A loop tyrosine, flanked by nonpolar helical surfaces and a glutamate, lay at the centre of the site on the target, a 3-hydroxyacyl-CoA dehydrogenase C-terminal domain-containing protein from Bacteroidota. All structures and effects on binding described here came from computational prediction, not from experiment.

Target sequence: MVIGILADEISKKEFLSKNIPESVELVWADSVRSLGIIDADAYMDLVFEYDNERIAQLKRLLPRPVFVNSVIYTTKDIRQPFIRINAWPTMLGRSITETAMGEDHPEIKNIFDALNWKYQVVPDVIGMITPRIIAMIINEAWFTLGDGTSTKEEIDTAMKLGTNYPYGPFEWAEKIGTGRIKDLLSELSRTDSRYTVAPALTNER

Starting nanobody (VHH) sequence: QLQLVESGGGLVQAGGSMRLSCAASRNIIIYAMGWHRQAPGKQRELVAKIFIDWTHYADSVKGRFTISRDNTKNTVYLQMNSLKVEDTAVYYCAAKGPLSATIYWGQGTQVTVSS

Structure prediction before any mutation:
């Protein structure tokens, strides 16, 4: 099985940490154009952006399976039969990969089995499941910071001690990208005020 | 207030298996959940903990015990295999929110492993 993968250095490193079977040939690309010249059985855009030109270029790879790292934007937003995965930084190295789709893709089982990846099909909604949870926790930490009672370092330390949270909320936001967290919260807050972005987080890059 | 109720304890022979359950009074999806135990005359110790699918186990139980959760039932499980006499203890379910110092505890369930 040949898989064409569009990645940056961070996503490539995390992908390779999953001990990919030797029976799978990985062909790396650094642009959608270079991904498009790879002859592969499936394609993954780990650095996907919701952009009409990028979507149009990825569409040319159909009918081969096209996986996109699209946590925020649903298949209704994308309007192509792409397969969404949660490959935000810190997520791809998990034991279970979250995936969502707007239509049946029976081929995904063969692809994930070949990669030796366990996966869970989740609803095709903004933020899937785990990203919503993490964004809520991070946002609450920014509200706590804004109250002026603790430092980021104190909050990160307190969250990690005595429990099995893998990261403190501020270090987690840095790893994922604060912009990704803000964008997800902004999209969710359009219909649910629980996701209102904390003022202190609004001021972050 | 989050309430936790353990069940599934009892008497089991060494080498046997047992599954503990911890039912929560509300949705636990954002909580770090765990199992602790206290043997007679000893201090309470961590056994296993879970957040989403991130897990951690005490060295004494690795490979024998498995923690899991079912968020639709607001329940956490501890599957205990290859039980030893030294696993005899009261087992407590614990829950902690991400930004709260408060740890919620169940009343505990007795596990007795006979030789």
């Amino acid at each position: 099985m040949v898989i064409g993968i569009l990645a940056d250095e961070i996503s490539k490193k995390e992908f390779l940490s999953k001990n990919i079977p030797e029976s799978v040939e990985l062909v790396w690309a650094d642009s959608v154009r270079s991904l498009g010249i790879i002859d592969a059985d499936a394609y993954m855009d780990l650095v996907f952006e919701y952009d009409n030109e990028r979507i149009a270029q990825l569409k040319r790879l159909l009918p081969r399976p096209v996986f996109v790292n699209s946590v925020i934007y649903t298949t209704k937003d994308i309007r192509q039969p792409f397969i969404r995965i949660n490959a935000w930084p810190t997520m791809l190295g998990r034991s279970i990969t979250e995936t969502a789709m707007g239509e049946d893709h029976p081929e995904i089982k063969n692809i994930f089995d070949a990669l030796n990846w366990k996966y869970q099909v989740v609803p095709d909604v903004i933020g899937m499941i785990t990203p919503r949870i993490i964004a809520m926790i991070i946002n609450e930490a920014w509200f706590t910071l804004g109250d002026g009672t603790s430092t980021k370092e104190e909050i990160d330390t307190a969250m990690k001690l005595g429990t099995n949270y893998p990261y403190g909320p501020f270090e987690w936001a840095e790893k994922i990208g604060t912009g990704r967290i803000k964008d997800l919260l902004s999209e969710l807050s359009r219909t649910d005020s629980r996701y209102t972005v904390a003022p202190a987080l609004t001021n972050e890059r | 207030q989050l309430q936790l109720v353990e069940s599934g304890g009892g008497l089991v022979q060494a080498g046997g298996s047992m599954r503990l359950s911890c039912a929560a009074s509300r949705n636990i999806i954002i909580y770090a959940m765990g199992w602790h135990r206290q043997a007679p005359g000893k201090q309470r110790e961590l056994v296993a903990k879970i957040f989403i699918d991130w897990t951690h186990y005490a060295d004494s139980v690795k490979g024998r015990f498995t923690i899991s959760r079912d968020n639709t039932k607001n329940t956490v499980y501890l599957q205990m295999n290859s039980l030893k006499v030294e696993d005899t203890a009261v087992y407590y379910c614990a829950a902690k929110g991400p930004l709260s110092a408060t740890i919620y505890w169940g009343q505990g369930t007795q596990v007795t492993v006979s030789s």

Residues were numbered sequentially along each chain, not by an antibody scheme. Initially, all three of the binder's CDR loops met that tyrosine, Y165. Each mutant was made from the best design so far, the incumbent, and compared with it.

The first mutant combined I30L and Y31F in CDR1, where I30 made a backbone hydrogen bond to target Y165 and Y31 grazed it. The predicted effect was positive, and both substitutions were carried forward. L30 kept the bond and added packing against target I133, while F31 remained peripheral. The added nonpolar contact may have helped, but neither substitution was tested alone.

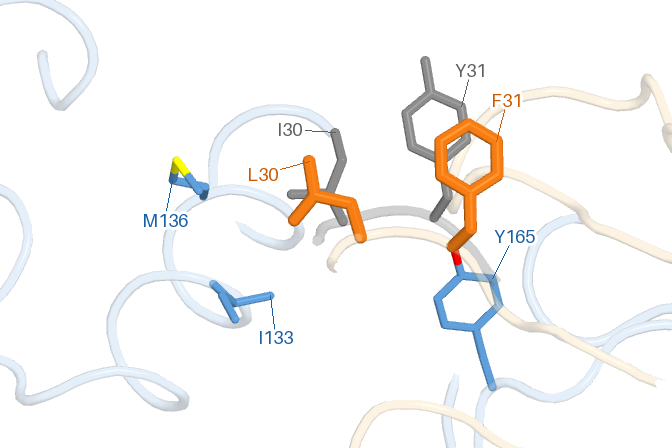
I30L and Y31F near target I133, M136 and Y165, with old side chains in gray, new ones in orange and target residues in blue. Throughout, dashed lines are the polar contacts of just the one model drawn; a bond that most other predictions lack is treated as absent in the text.

K96F replaced a CDR3 lysine that lay against target T163 and hydrogen-bonded to Y165 through backbone. The mutant scored below the incumbent. F96 contacted target G162, T163 and N164, but neither it nor binder A32 retained a bond to Y165, suggesting that the rigid ring disturbed the fit against this loop.

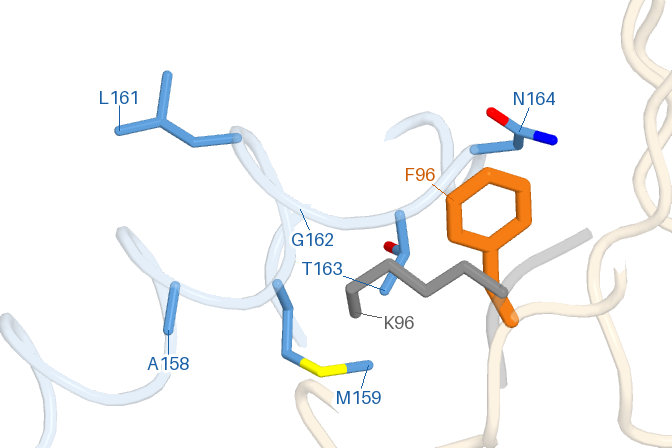
K96F beside target G162, T163 and N164.

F51M and G97I changed a CDR2 ring resting on target I137, Y165 and W172, and a CDR3 glycine at the edge of Y165. The pair was predicted to be severely damaging and was dropped. No reliable pose emerged, so contacts could not explain the result.

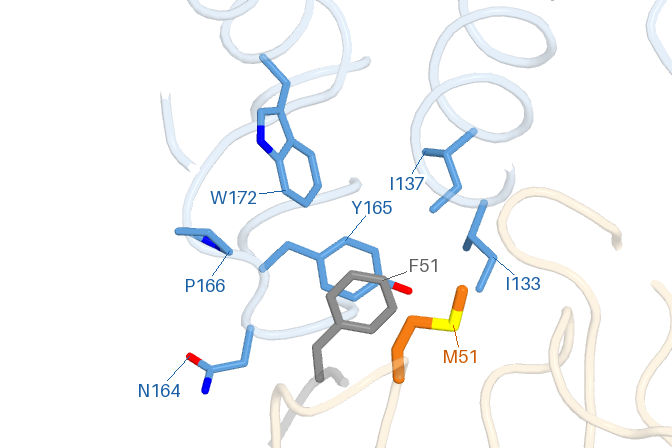
F51M with target I137, Y165 and W172.

G34T in CDR1 and G97K in CDR3 replaced glycines that only brushed target N164 and Y165, respectively. The mutant scored about level with the incumbent and was not adopted. Neither new residue held a lasting contact. The pose shifted, and new hydrogen bonds from binder K49 to target G162 and N164 perhaps offset those lost between CDR1 and Y165.

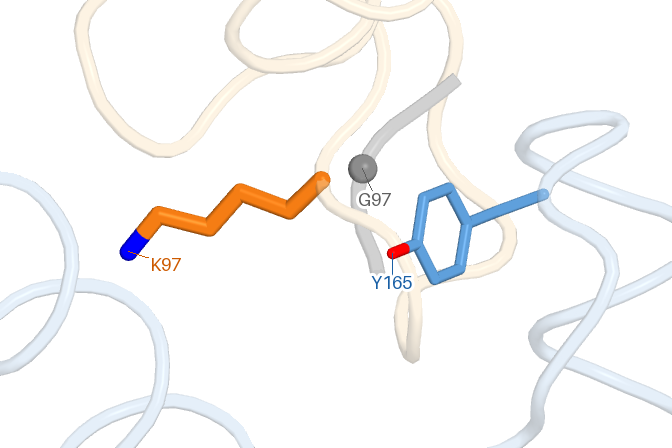
G97K near target Y165.

G97R alone placed arginine at the same CDR3 position, where glycine had scarcely reached target Y165. The modelled interface improved greatly, and this mutant became the incumbent. R97 formed a salt bridge with target E140. In a shifted pose, binder L30 gained target M136 and binder F51 gained M159 and T163, although the CDR1 backbone bonds to Y165 disappeared. Because lysine had formed no such bridge, arginine's reach and guanidinium group probably mattered beyond charge alone.

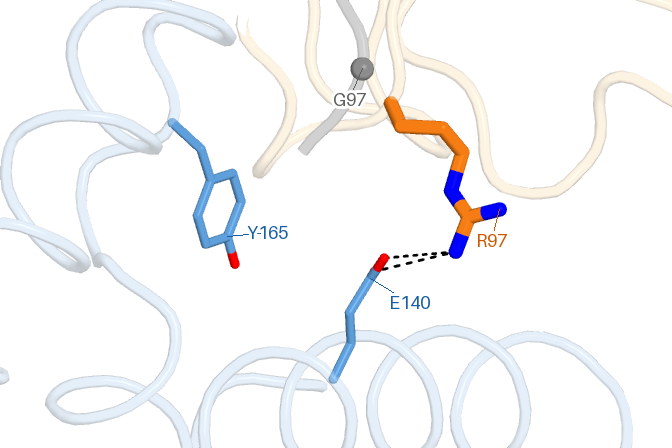
G97R with target E140 and Y165.

K96Q removed the charge from a CDR3 side chain that now rested on target G162. It was predicted to be tolerated, without gain, and lysine stayed. Q96 made only glancing contact with G162, while binder A32 picked up target T163. The charge appeared dispensable here.

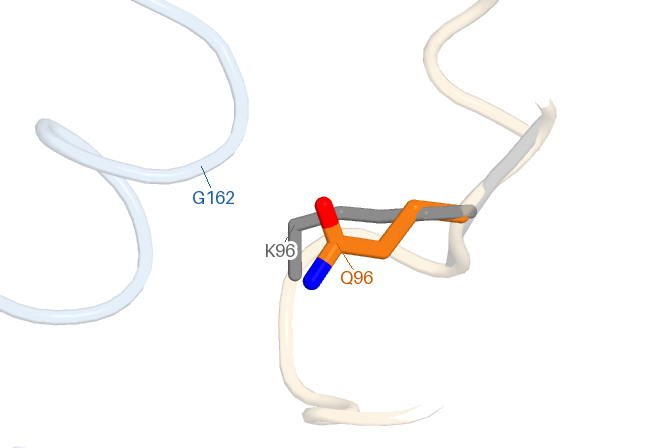
K96Q beside target G162.

F51L and H56Q were paired in CDR2, where F51 spanned target I137, M159, T163, Y165 and W172, and H56 hydrogen-bonded to N164. Together they were expected to reduce affinity sharply, and neither was kept. Q56 preserved the histidine's contacts, whereas L51 retained only Y165, and binder W54 lost its bond to N164. Poorer filling of the hydrophobic patch was the likelier cause, though it was not isolated.

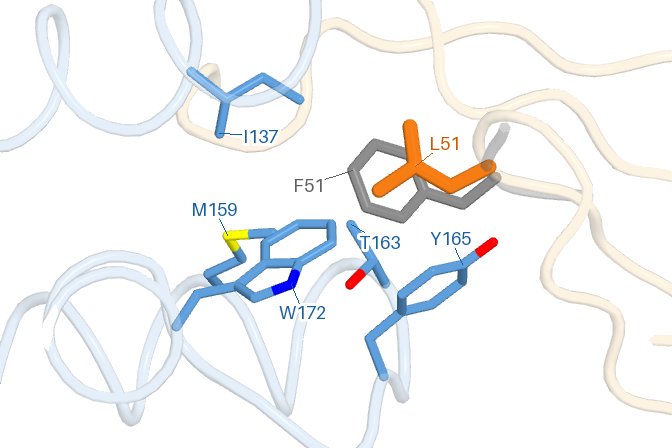
F51L among target I137, M159, T163, Y165 and W172.

T55P altered a CDR2 residue with no persistent target contact. The predicted effect was neutral, leaving the incumbent in place. Proline also stayed clear of the target. Binder H56 lost its hydrogen bond to target N164, perhaps balanced by new packing from binder K49 and I52.

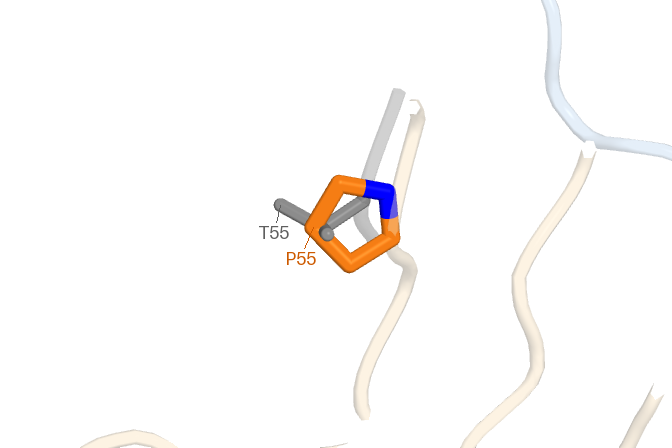
T55P, with no target residue close enough to be drawn.

P98L exchanged the CDR3 proline seated against target I137, M159 and T163. This mutant scored far below the incumbent. L98 kept only I137, and neighbouring binder L99 traded target M159 for I155. The larger side chain probably fitted this space poorly and displaced nearby contacts.

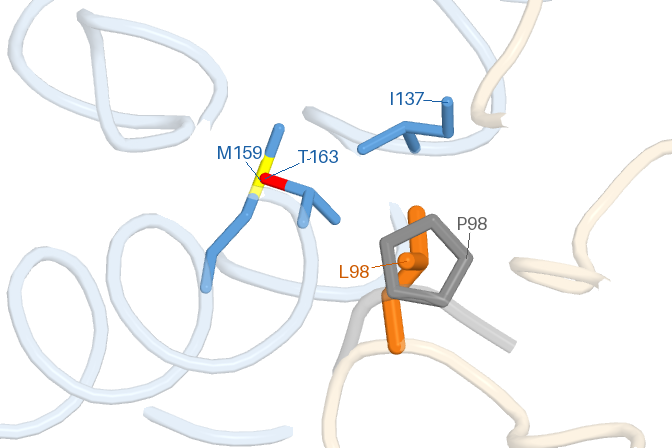
P98L with target I137, M159 and T163.

F51Y added a hydroxyl to the CDR2 ring on the hydrophobic patch, while I52F enlarged its neighbour, which touched target T130 and I133. The modelled interface deteriorated markedly, and the pair was discarded. Y51 lost target Y165 and W172, which F52 took up along with R94, I134 and I137. The rings may have competed for one surface, so the wider contact at position 52 did not mean a better fit.

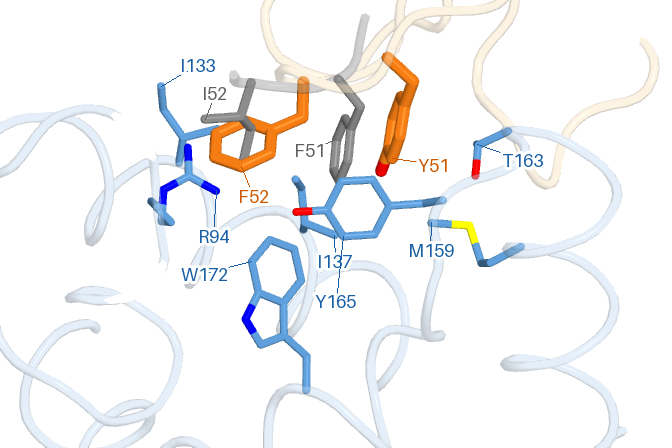
F51Y and I52F near target I133, I137, Y165 and W172.

K96Q returned alongside P98A, changing the CDR3 lysine on target G162 and the proline on I137, M159 and T163. The combination was predicted to be tolerated but did not displace the incumbent. Q96 skimmed G162, and A98 contacted only I137. Leucine had lost the same proline contacts, so its bulk seemed a better explanation for that earlier penalty than the missing ring.

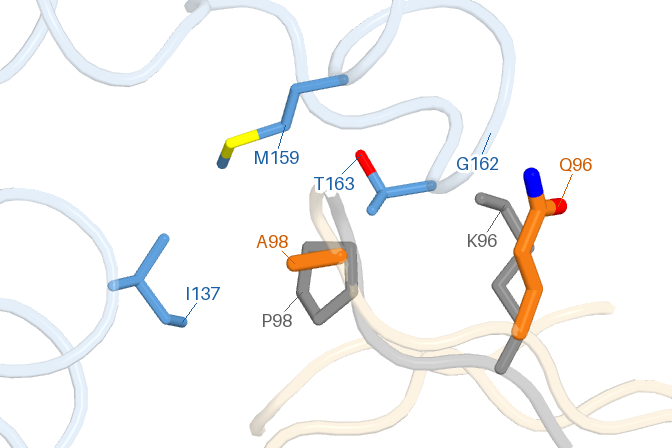
K96Q and P98A with target I137, M159, G162 and T163.

L99V shortened a CDR3 side chain lying against target E140, A141, M159 and P169. The substitution was expected to enhance affinity and joined the incumbent. V99 exchanged M159 for target I155 and kept the other contacts. Its compact, branched shape plausibly suited this largely nonpolar surface better.

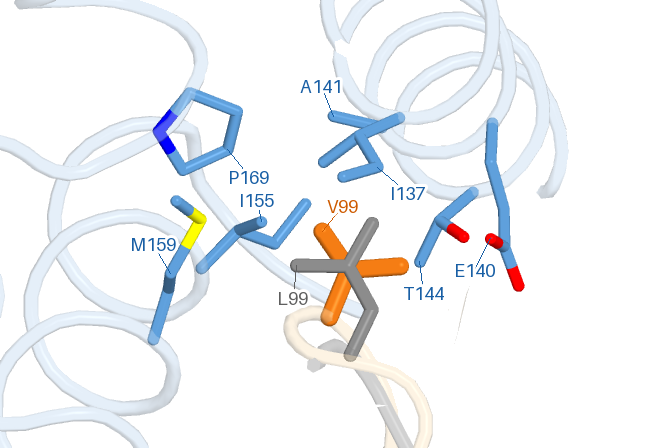
L99V among target E140, A141, I155, M159 and P169.

R97Y replaced the CDR3 arginine paired with target E140. The predicted effect was negative, and arginine was retained. Tyrosine still lay against E140, but neutral packing apparently could not make up for the salt bridge.

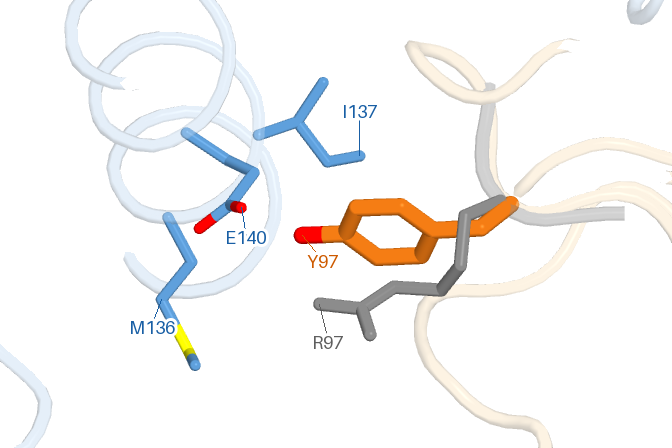
R97Y near target M136, I137 and E140.

I29V trimmed a CDR1 residue in contact with target I133. Predicted binding was essentially unchanged, and isoleucine stayed. Valine reached the same partner, suggesting that the extra carbon contributed little.

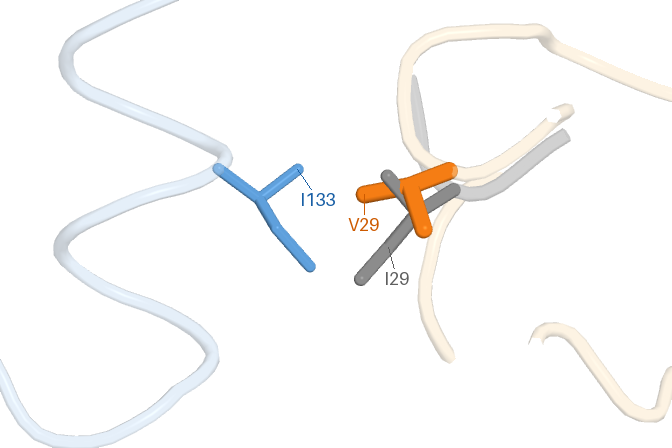
I29V beside target I133.

K49H changed a CDR2 lysine that hydrogen-bonded to target N164 and to the backbone of L161 and G162. The modelled interface deteriorated, so the incumbent stood. H49 lost these bonds and only grazed G162 and T163. Histidine probably lacked the length and flexibility to place a donor among the loop's carbonyls.

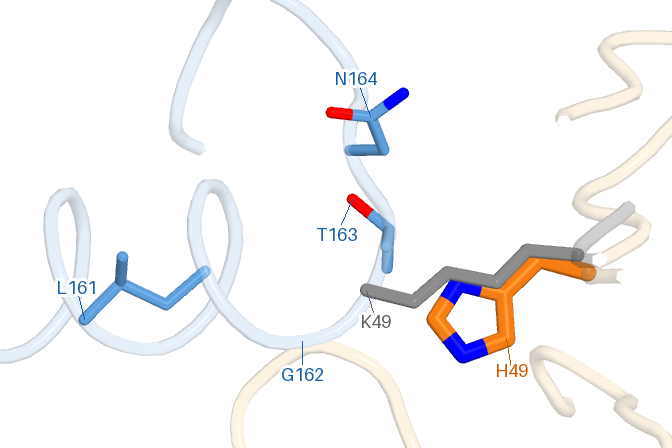
K49H with target L161, G162, T163 and N164.

W54A and V99Q altered CDR2 and CDR3 together. W54 had hydrogen-bonded to the backbone of target N164 and covered Y165 and P166, while V99 sat against E140, A141, I155 and P169. The pair was predicted to be highly damaging and was rejected. A54 retained only Y165, and Q99 made merely marginal contacts. Removing the indole and placing an amide on nonpolar surface could both have contributed, in unknown proportions.

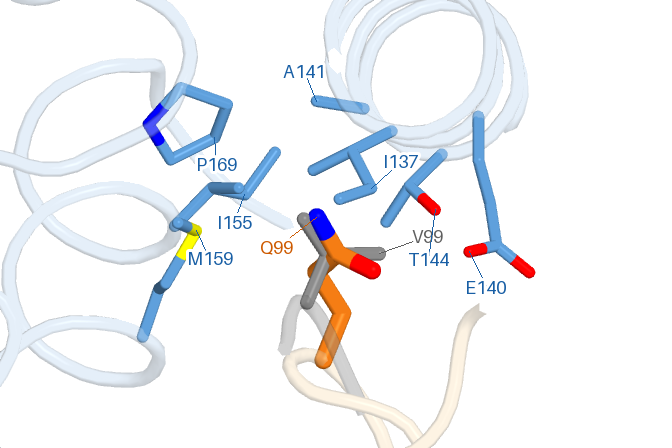
V99Q near target E140, A141, I155 and P169.

The best design overall carried I30L, Y31F, G97R and L99V. It scored far above the starting nanobody, and its interface was predicted with confidence.

Final sequence: QLQLVESGGGLVQAGGSMRLSCAASRNIILFAMGWHRQAPGKQRELVAKIFIDWTHYADSVKGRFTISRDNTKNTVYLQMNSLKVEDTAVYYCAAKRPVSATIYWGQGTQVTVSS

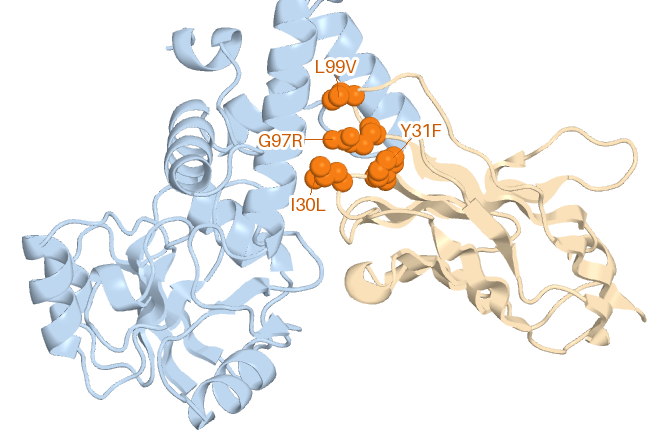
The final complex, with the target in pale blue, the binder in pale orange and side chains that differ from the start as orange spheres.

For this target, the predictions favored arginine at binder position 97 to pair with target E140, a compact residue at 98 and valine at 99. In CDR2, they favored phenylalanine at 51 across the hydrophobic patch around target Y165, a long hydrogen-bond donor at 49 for the target loop, and tryptophan at 54 over target Y165 and P166, although 51 and 54 were only changed in double mutants. Aliphatic residues at binder 29, 30 and 52 covered target I133, and positions 29, 55 and 96 allowed some variation. The changes to avoid, by prediction, were phenylalanine at 96, leucine at 98, histidine at 49, loss of the salt bridge at 97, and the paired substitutions that replaced F51 or removed W54 while making position 99 polar.